Docking a Small Helical Binder onto a Mixed Greasy and Charged Surface

The target is a 4Fe-4S dicluster domain-containing protein from bacteria, and the binder is a helical miniprotein of 82 residues. The site poses a mixed chemical problem. Greasy side chains sit beside a lysine, an aspartate, several polar side chains and stretches of exposed backbone. A binder must cover the greasy part with side chains that fit, and must also give the charged and polar groups suitable partners. All structures and outcomes below were computed; nothing here was measured at the bench.

Target sequence: MTSRVLVADIKKCTGCKQCELACSIKQTGVINPSKSCIQIIDWNHKGIFLPVFCQQCEDAPCMMACPKEAIYRDTKLERMAIDYDLCVACRMCVSACPFGAMEFDQVRAKILKCDLCGGSPQCVNFCDYGALSYLDSSVFQYQRSSATALMLKRAADKKFGRTFKTGIK

Starting binder sequence: NIFPKRFEKEFEDIKKEYPEYYEKLKDIIEEPESVDQIDKMAKVLLDLYQYIKRTSPGNKSFLKKLKKFFKEMMQEALELRQ

In silico complex, binder last:
Amino acid sequence: MTSRVLVADIKKCTGCKQCELACSIKQTGVINPSKSCIQIIDWNHKGIFLPVFCQQCEDAPCMMACPKEAIYRDTKLERMAIDYDLCVACRMCVSACPFGAMEFDQVRAKILKCDLCGGSPQCVNFCDYGALSYLDSSVFQYQRSSATALMLKRAADKKFGRTFKTGIK
Amino acid sequence: NIFPKRFEKEFEDIKKEYPEYYEKLKDIIEEPESVDQIDKMAKVLLDLYQYIKRTSPGNKSFLKKLKKFFKEMMQEALELRQ
């Protein structure tokens, strides 16, 4: 059984944010970019757009931070999911995510976390530039590593207040 | 109400090929015009898009029309929300 993963090619992202709109309606029923599980970041306002989304971590910080053990790995789709019957919306997982890829929906009082749309990611369906893909895990490693490296660089820059030298690509 | 007249062809296409989804849209169209109405319609269109991608991915021309229709709905909602 082949697992698929969501990957980004930042060189192709135009910042159009169609993925945010599709995600918000899928996840919350409203067209509102602030209620999207994927966020397109204009890196240092230079017109370089970074898609930020849940990495579906195996040993997830969000799962380890959940006091109700509501976050679990769904091995059928290789995703981290929330059991909303157990979740009490404490937001510990939002703070624990190193990617900032989780959100709280104040209107529904629910944690927003990417669930891959049950295997058919709408963000991919509505990305006209090919910047987002849902690929076999054997193909994605380069693109995922690049996104991870940029996320690490951003965290280091924020922590040290300037450009952090890294060999991560 | 602009949706029945403006998008008449799109609604008829859905009615013919995916009548269960059209029945959901029909009820929503009759609601008072609002941002909430548009959100509900967009949700049905998105669910239909996902359904076709899963069950009939070779129906590319319908998927293309449906994506265009969905994007116009999203634009309308953003303009109303400001």

On the target, L21, A22, I25 and F126 supply much of the greasy surface, with I31 and P33 in a nearby loop. K26 carries a positive charge and D128 a negative one. The binder meets this surface with its helices 3 and 4. Each variant below carried one substitution and was compared with the running best at that point.

1. The first variant carried K43L. K43 sits in helix 3 of the binder, where it packed against the target's I25. The substitution was predicted to be tolerated, with binding about level with the starting design, which stayed the running best. L43 still packed against I25, but the binder's L46 lost its contact with I25, and Q50 lost a hydrogen bond to the backbone of C117. Those losses may have offset whatever the greasier side chain offered.

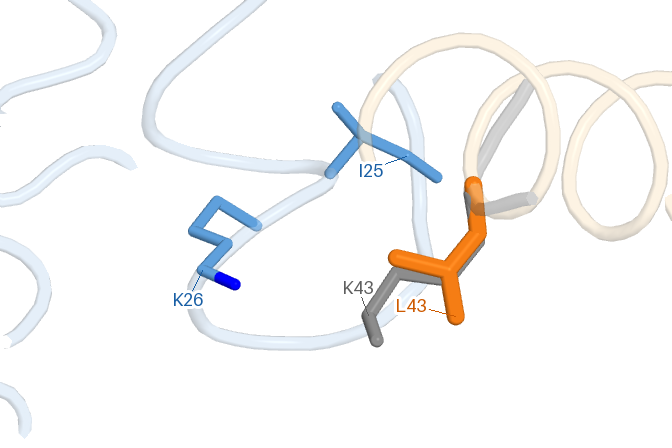
Close-up of K43L, with the old side chain in gray, the new one in orange and the target's I25 and K26 in blue. Each close-up shows one of several predicted models, with close polar atoms joined by dashes; only those that persist from model to model count as bonds in the text.

2. The next variant carried L46V, also in helix 3. L46 lay against four target residues: I25, K26, Q122 and F126. Predicted binding was essentially unchanged, and the running best was kept. V46 touched the same four residues, and the binder's F70 picked up a contact with L21. Valine is smaller than leucine but equally greasy, which probably explains why so little changed.

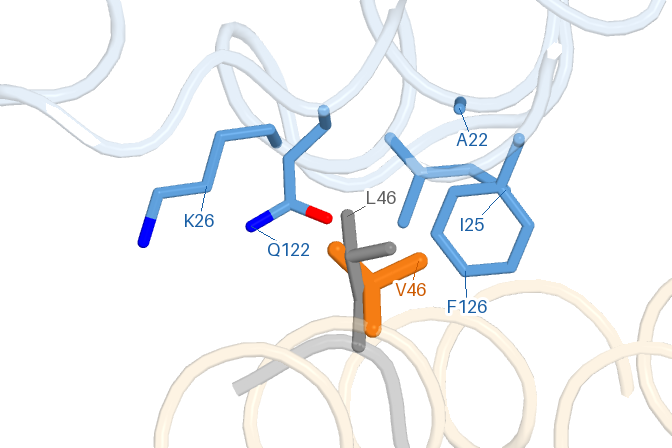
Close-up of L46V, with the target's A22, I25, K26, Q122 and F126.

3. L78I tested helix 4. In the starting design, L78 packed against L21 and I31 of the target. The substitution was computed to be neither favorable nor unfavorable, so it was not carried forward. I78 kept its contact with L21 and lost the one with I31. Isoleucine is as greasy as leucine but differently shaped, and the lost contact seems to have mattered little.

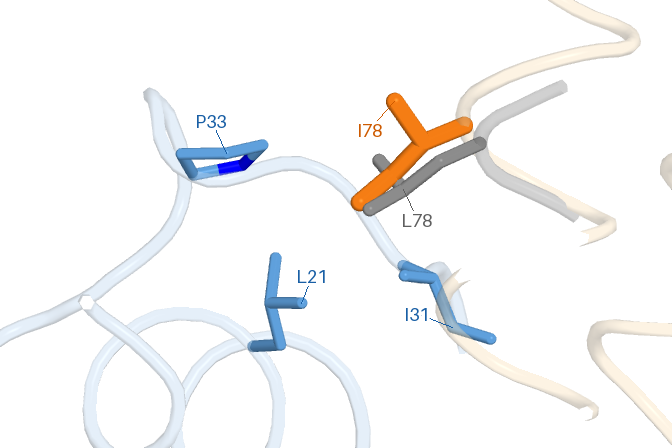
Close-up of L78I, with the target's L21, I31 and P33.

4. This variant returned to position 46 with L46I. As before, the leucine being replaced packed against the target's I25, K26, Q122 and F126. This time the variant was predicted to bind more tightly, by a plain margin, and it became the running best. I46 kept all four contacts and added A22. The binder's K43 also came to rest against K26, although two positive charges close together are not ideal. The likeliest reason for the gain is the broader greasy contact made by I46.

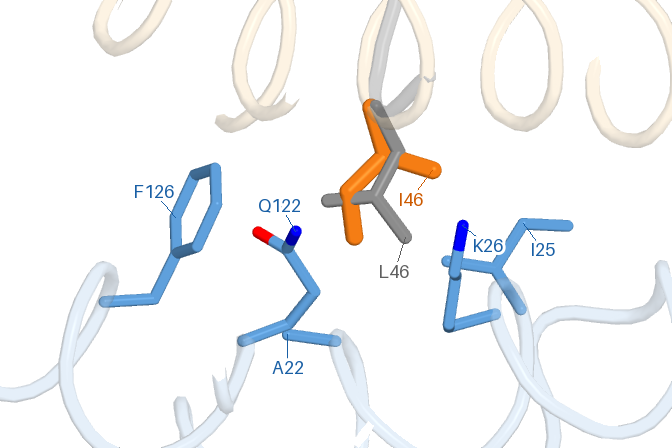
Close-up of L46I, with the target's A22, I25, K26, Q122 and F126.

5. A42M enlarged a small side chain in helix 3. A42 packed against I25 and I31 of the target. The larger residue was expected neither to help nor to hurt, and the running best stood. M42 touched the same two residues. Elsewhere, the binder's D39 lost its hydrogen bond to the backbone of I31, Q50 lost its packing on Q122, and F70 lost A22. Methionine's extra bulk may have disturbed these neighbors, cancelling any benefit of its own.

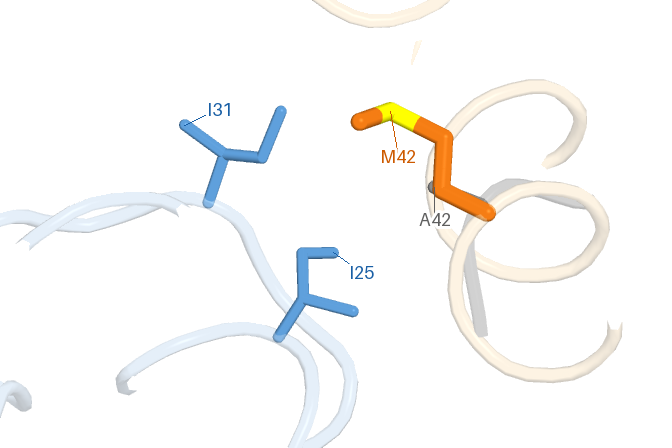
Close-up of A42M, with the target's I25 and I31.

6. Q50R put a positive charge into helix 3. Q50 was a busy residue: it hydrogen-bonded to the side chain of K26 and to the backbone of C117 and S120, and it packed against S120 and Q122. The substitution was predicted to be severely damaging, and it was dropped. R50 kept the backbone bond to C117 and packed against K26 and Q122, but its charge now sat close to that of K26. The binder's D47 also lost its salt bridge with K26. Repulsion between like charges is the probable cause.

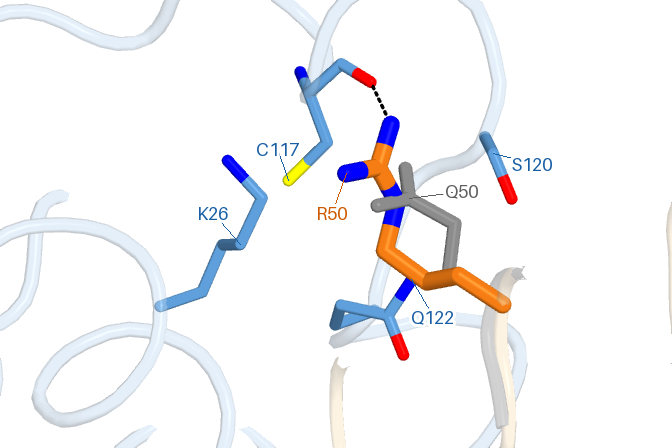
Close-up of Q50R, with the target's K26, C117, S120 and Q122.

7. D47E kept the negative charge in helix 3 but lengthened the side chain. In the running best, D47 formed a salt bridge with the target's K26. The variant was predicted to bind more weakly, and the running best did not change. E47 settled into no lasting contact with the target, K43 moved off K26, and Q50 lost its bond to the backbone of S120. The lost salt bridge offers a simple explanation: the right charge did not suffice when the side chain's length was wrong.

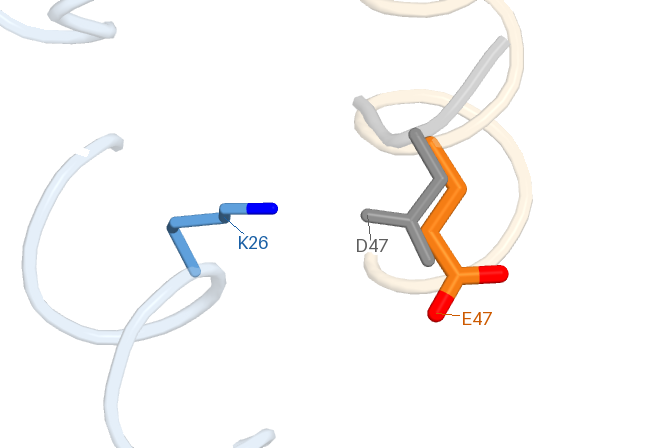
Close-up of D47E, with the target's K26.

8. A77G removed a methyl group from helix 4. A77 packed against the target's I31. The substitution was computed to be favorable, a plain improvement, and the variant became the running best. G77 made only glancing contact with I31, so contacts do not explain the gain. Glycine's small size may have eased a tight spot, but that is a guess, and glycine often makes a helix less stable.

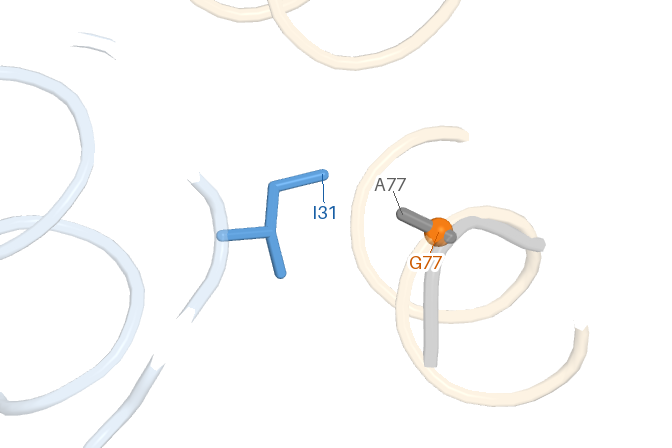
Close-up of A77G, with the target's I31.

9. F70L replaced an aromatic ring in helix 4 with a smaller greasy side chain. F70 packed against A22, I25 and F126 of the target. The new variant was expected to bind more tightly, again by a plain margin, and it took over as the running best. L70 itself touched only F126. The binder's M74, however, now reached A22, I25 and F126. A reasonable inference is that the smaller leucine made room for the methionine to cover the same greasy patch.

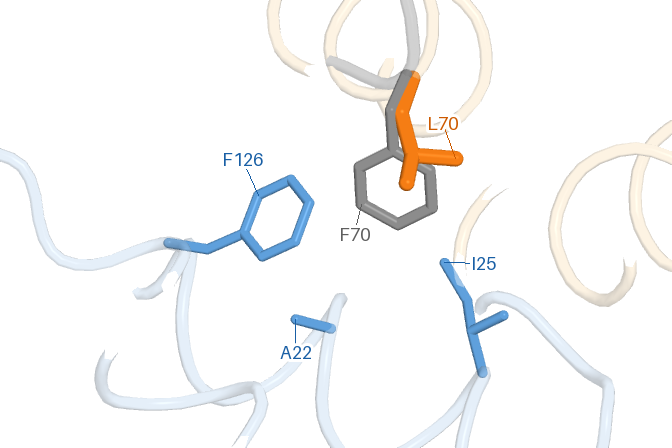
Close-up of F70L, with the target's A22, I25 and F126.

10. R6K exchanged one positive residue for another in helix 1. R6 had no lasting contact with the target. As computed, the substitution made no real difference, and the running best remained in place. K6 did not engage the target either, although K43 gained a contact with G29. Keeping the charge at a position away from the interface would be expected to change little.

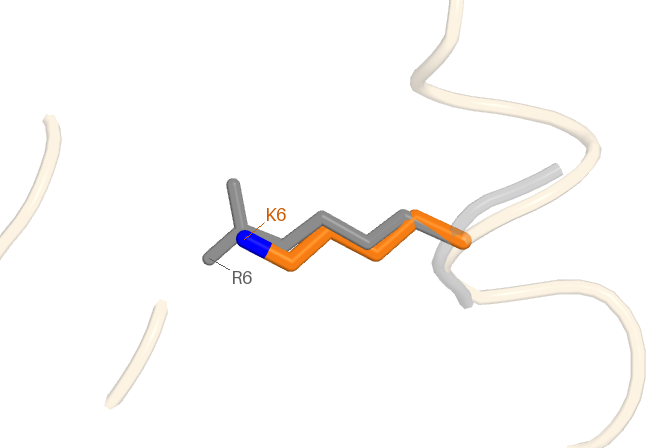
Close-up of R6K, where no target residue is close enough to be drawn.

11. Q50D revisited a position in helix 3, this time with a negative charge. Q50 still bonded to K26 and to the backbone of C117 and S120, and packed against S120 and Q122. The variant was predicted to bind about as well as the running best, which was retained. D50 formed a salt bridge with K26 and a hydrogen bond to the side chain of S120, but gave up the backbone bonds. The new charge pairing probably made up for the lost polar contacts.

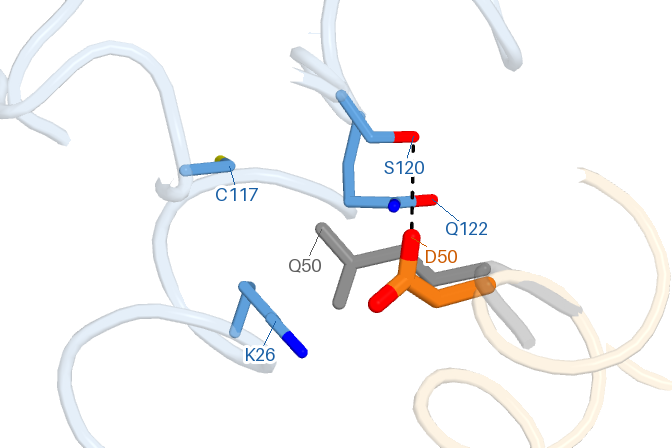
Close-up of Q50D, with the target's K26, C117, S120 and Q122.

12. K53T shortened a side chain near the end of helix 3. K53 only grazed the target's N125. The substitution was predicted to be tolerated, and the running best was unchanged. T53 made slight contact with S120 and N125, and K43 again touched G29. With so little contact before or after, a small effect is unsurprising.

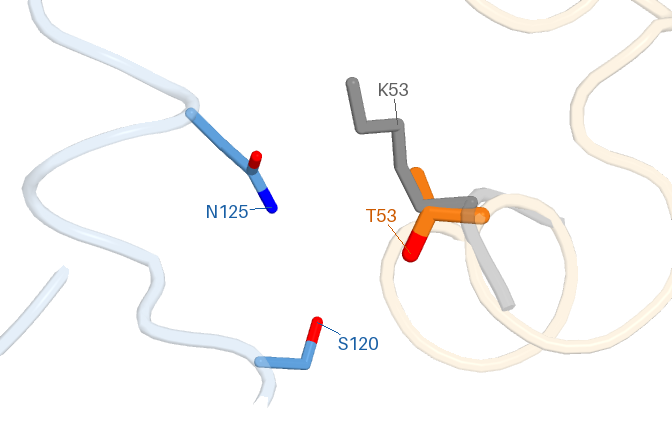
Close-up of K53T, with the target's S120 and N125.

13. M74Y placed an aromatic side chain in helix 4. By now, M74 packed against L21, A22, I25 and F126 of the target. The substitution was computed to be unfavorable, and it was not kept. Y74 touched the same four residues, so the contacts alone do not explain the loss. Tyrosine is bulkier and more rigid than methionine and carries a polar hydroxyl, any of which might suit this greasy patch less well.

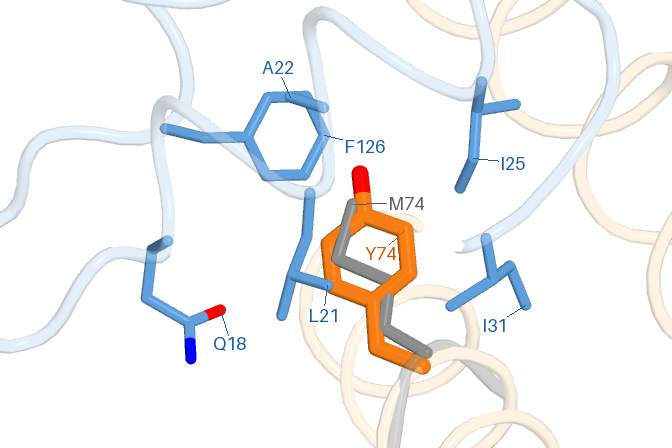
Close-up of M74Y, with the target's Q18, L21, A22, I25, I31 and F126.

14. S61K added a positive charge at the start of helix 4. S61 had no lasting contact with the target. Predicted binding stayed about where it was, so the running best carried on. K61 found no partner on the target either, which fits the lack of effect.

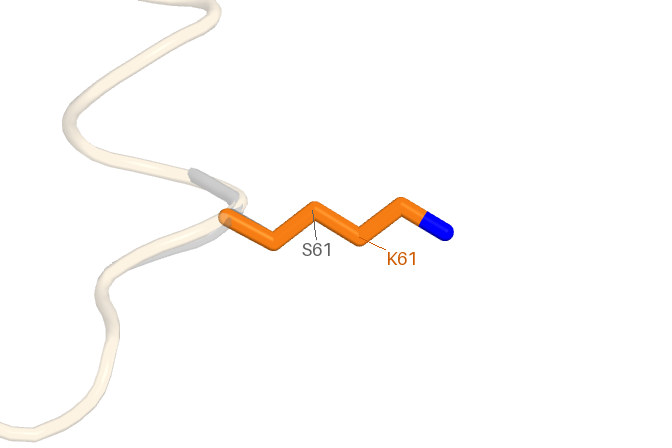
Close-up of S61K, where no target residue is close enough to be drawn.

15. I38V trimmed a greasy side chain near the start of helix 3. I38 made only a light touch on the target's I31. The change was expected to be neutral, and the running best was kept. V38 touched I31 just as lightly. Elsewhere, K43 gained G29 while L78 lost P33. Valine and isoleucine are close in character, so a small effect makes sense.

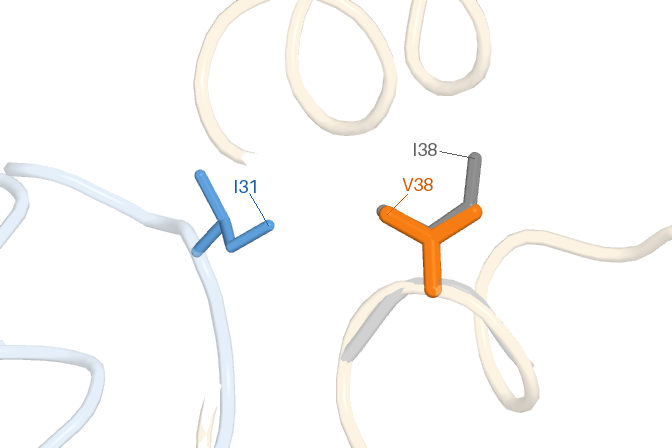
Close-up of I38V, with the target's I31.

16. K53L tried a greasy residue at position 53 in helix 3, where the lysine only grazed N125 of the target. The variant was predicted to be no better and no worse than the running best, which stayed as it was. L53 brushed S120 and N125, and Q50 lost its packing on Q122. Greasy or polar, a side chain here seems to meet too little of the target to matter much.

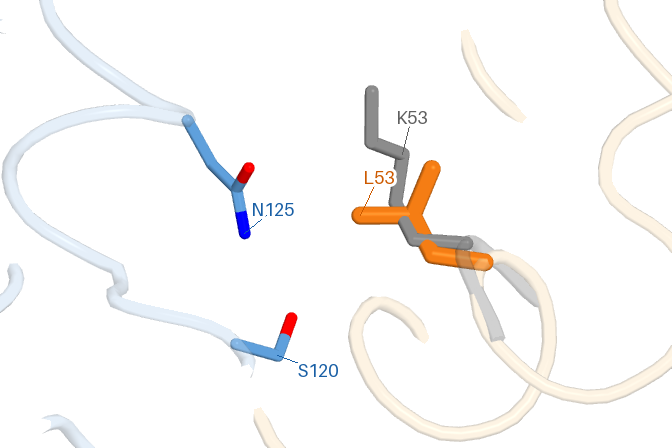
Close-up of K53L, with the target's S120 and N125.

17. D47W exchanged the small acid in helix 3 for a large aromatic residue. D47 held its salt bridge with the target's K26. The substitution was predicted to be damaging, and the running best was retained. W47 packed against K26 but could not pair with its charge, and K43 lost its contacts with both I25 and K26. As with the glutamate tried here, the missing salt bridge is the likely reason.

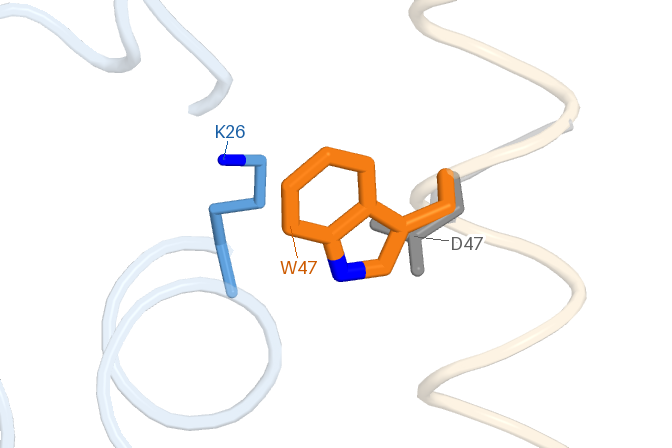
Close-up of D47W, with the target's K26.

18. K71R swapped one positive side chain for another in helix 4. K71 formed a salt bridge with the target's D128 and packed against F126. Predicted binding was much the same, and the substitution was not adopted. R71 kept the salt bridge and added hydrogen bonds to the side chain of Q18 and the backbone of F126. These extra bonds brought no clear gain, and the contacts do not say why.

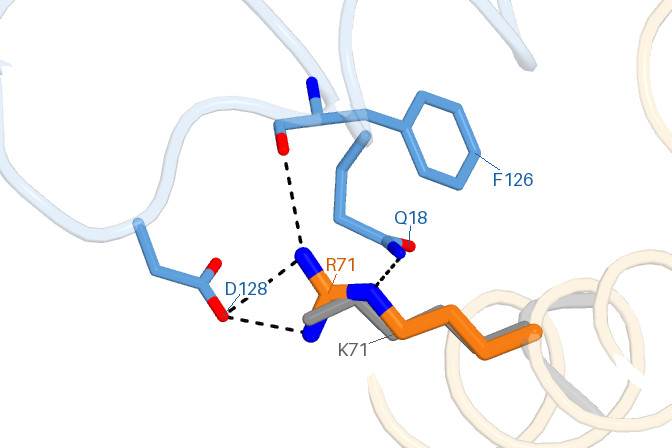
Close-up of K71R, with the target's Q18, F126 and D128.

The overall best design was therefore the variant from paragraph 9, which combined L46I, A77G and F70L. It was predicted to bind far more tightly than the starting design.

Final binder sequence: NIFPKRFEKEFEDIKKEYPEYYEKLKDIIEEPESVDQIDKMAKVLIDLYQYIKRTSPGNKSFLKKLKKFLKEMMQEGLELRQ

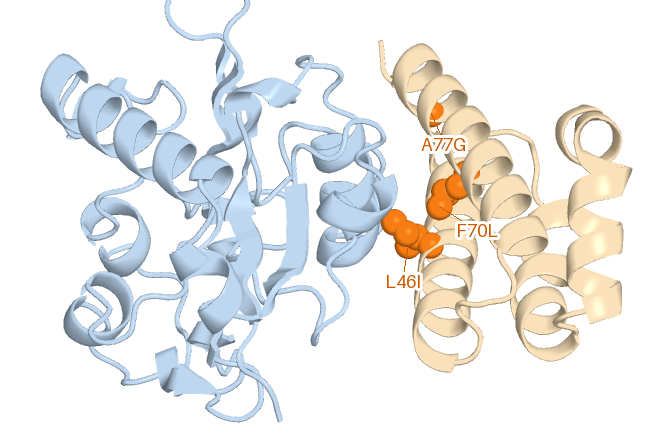
The whole final complex, with the target in pale blue, the binder in pale orange and the side chains that differ from the start as orange spheres.

What this target wants from a binder, as far as the predictions go, is a greasy core framed by well-placed charges. For the core, they favor isoleucine at position 46, where leucine and valine ranked lower. They also favor leucine at 70 beside a flexible methionine at 74, and disfavor tyrosine at 74. Position 78 accepted either leucine or isoleucine, and 42 gained nothing from a larger side chain. Glycine at 77 was favored for reasons the contacts leave open.

Around the core, charge matters most near the target's K26. The predictions favor aspartate at 47, since neither a longer acid nor a large aromatic replaced it. At 50, glutamine or aspartate served, while a positive charge there is the clearest thing to avoid. At 71, lysine or arginine can pair with D128. The binder's D39, Y49, K67 and R81 also touched the target in the final model, but they were never varied, so their importance remains untested. Positions 6, 38, 53 and 61 made little or no contact, and the substitutions tried there changed little.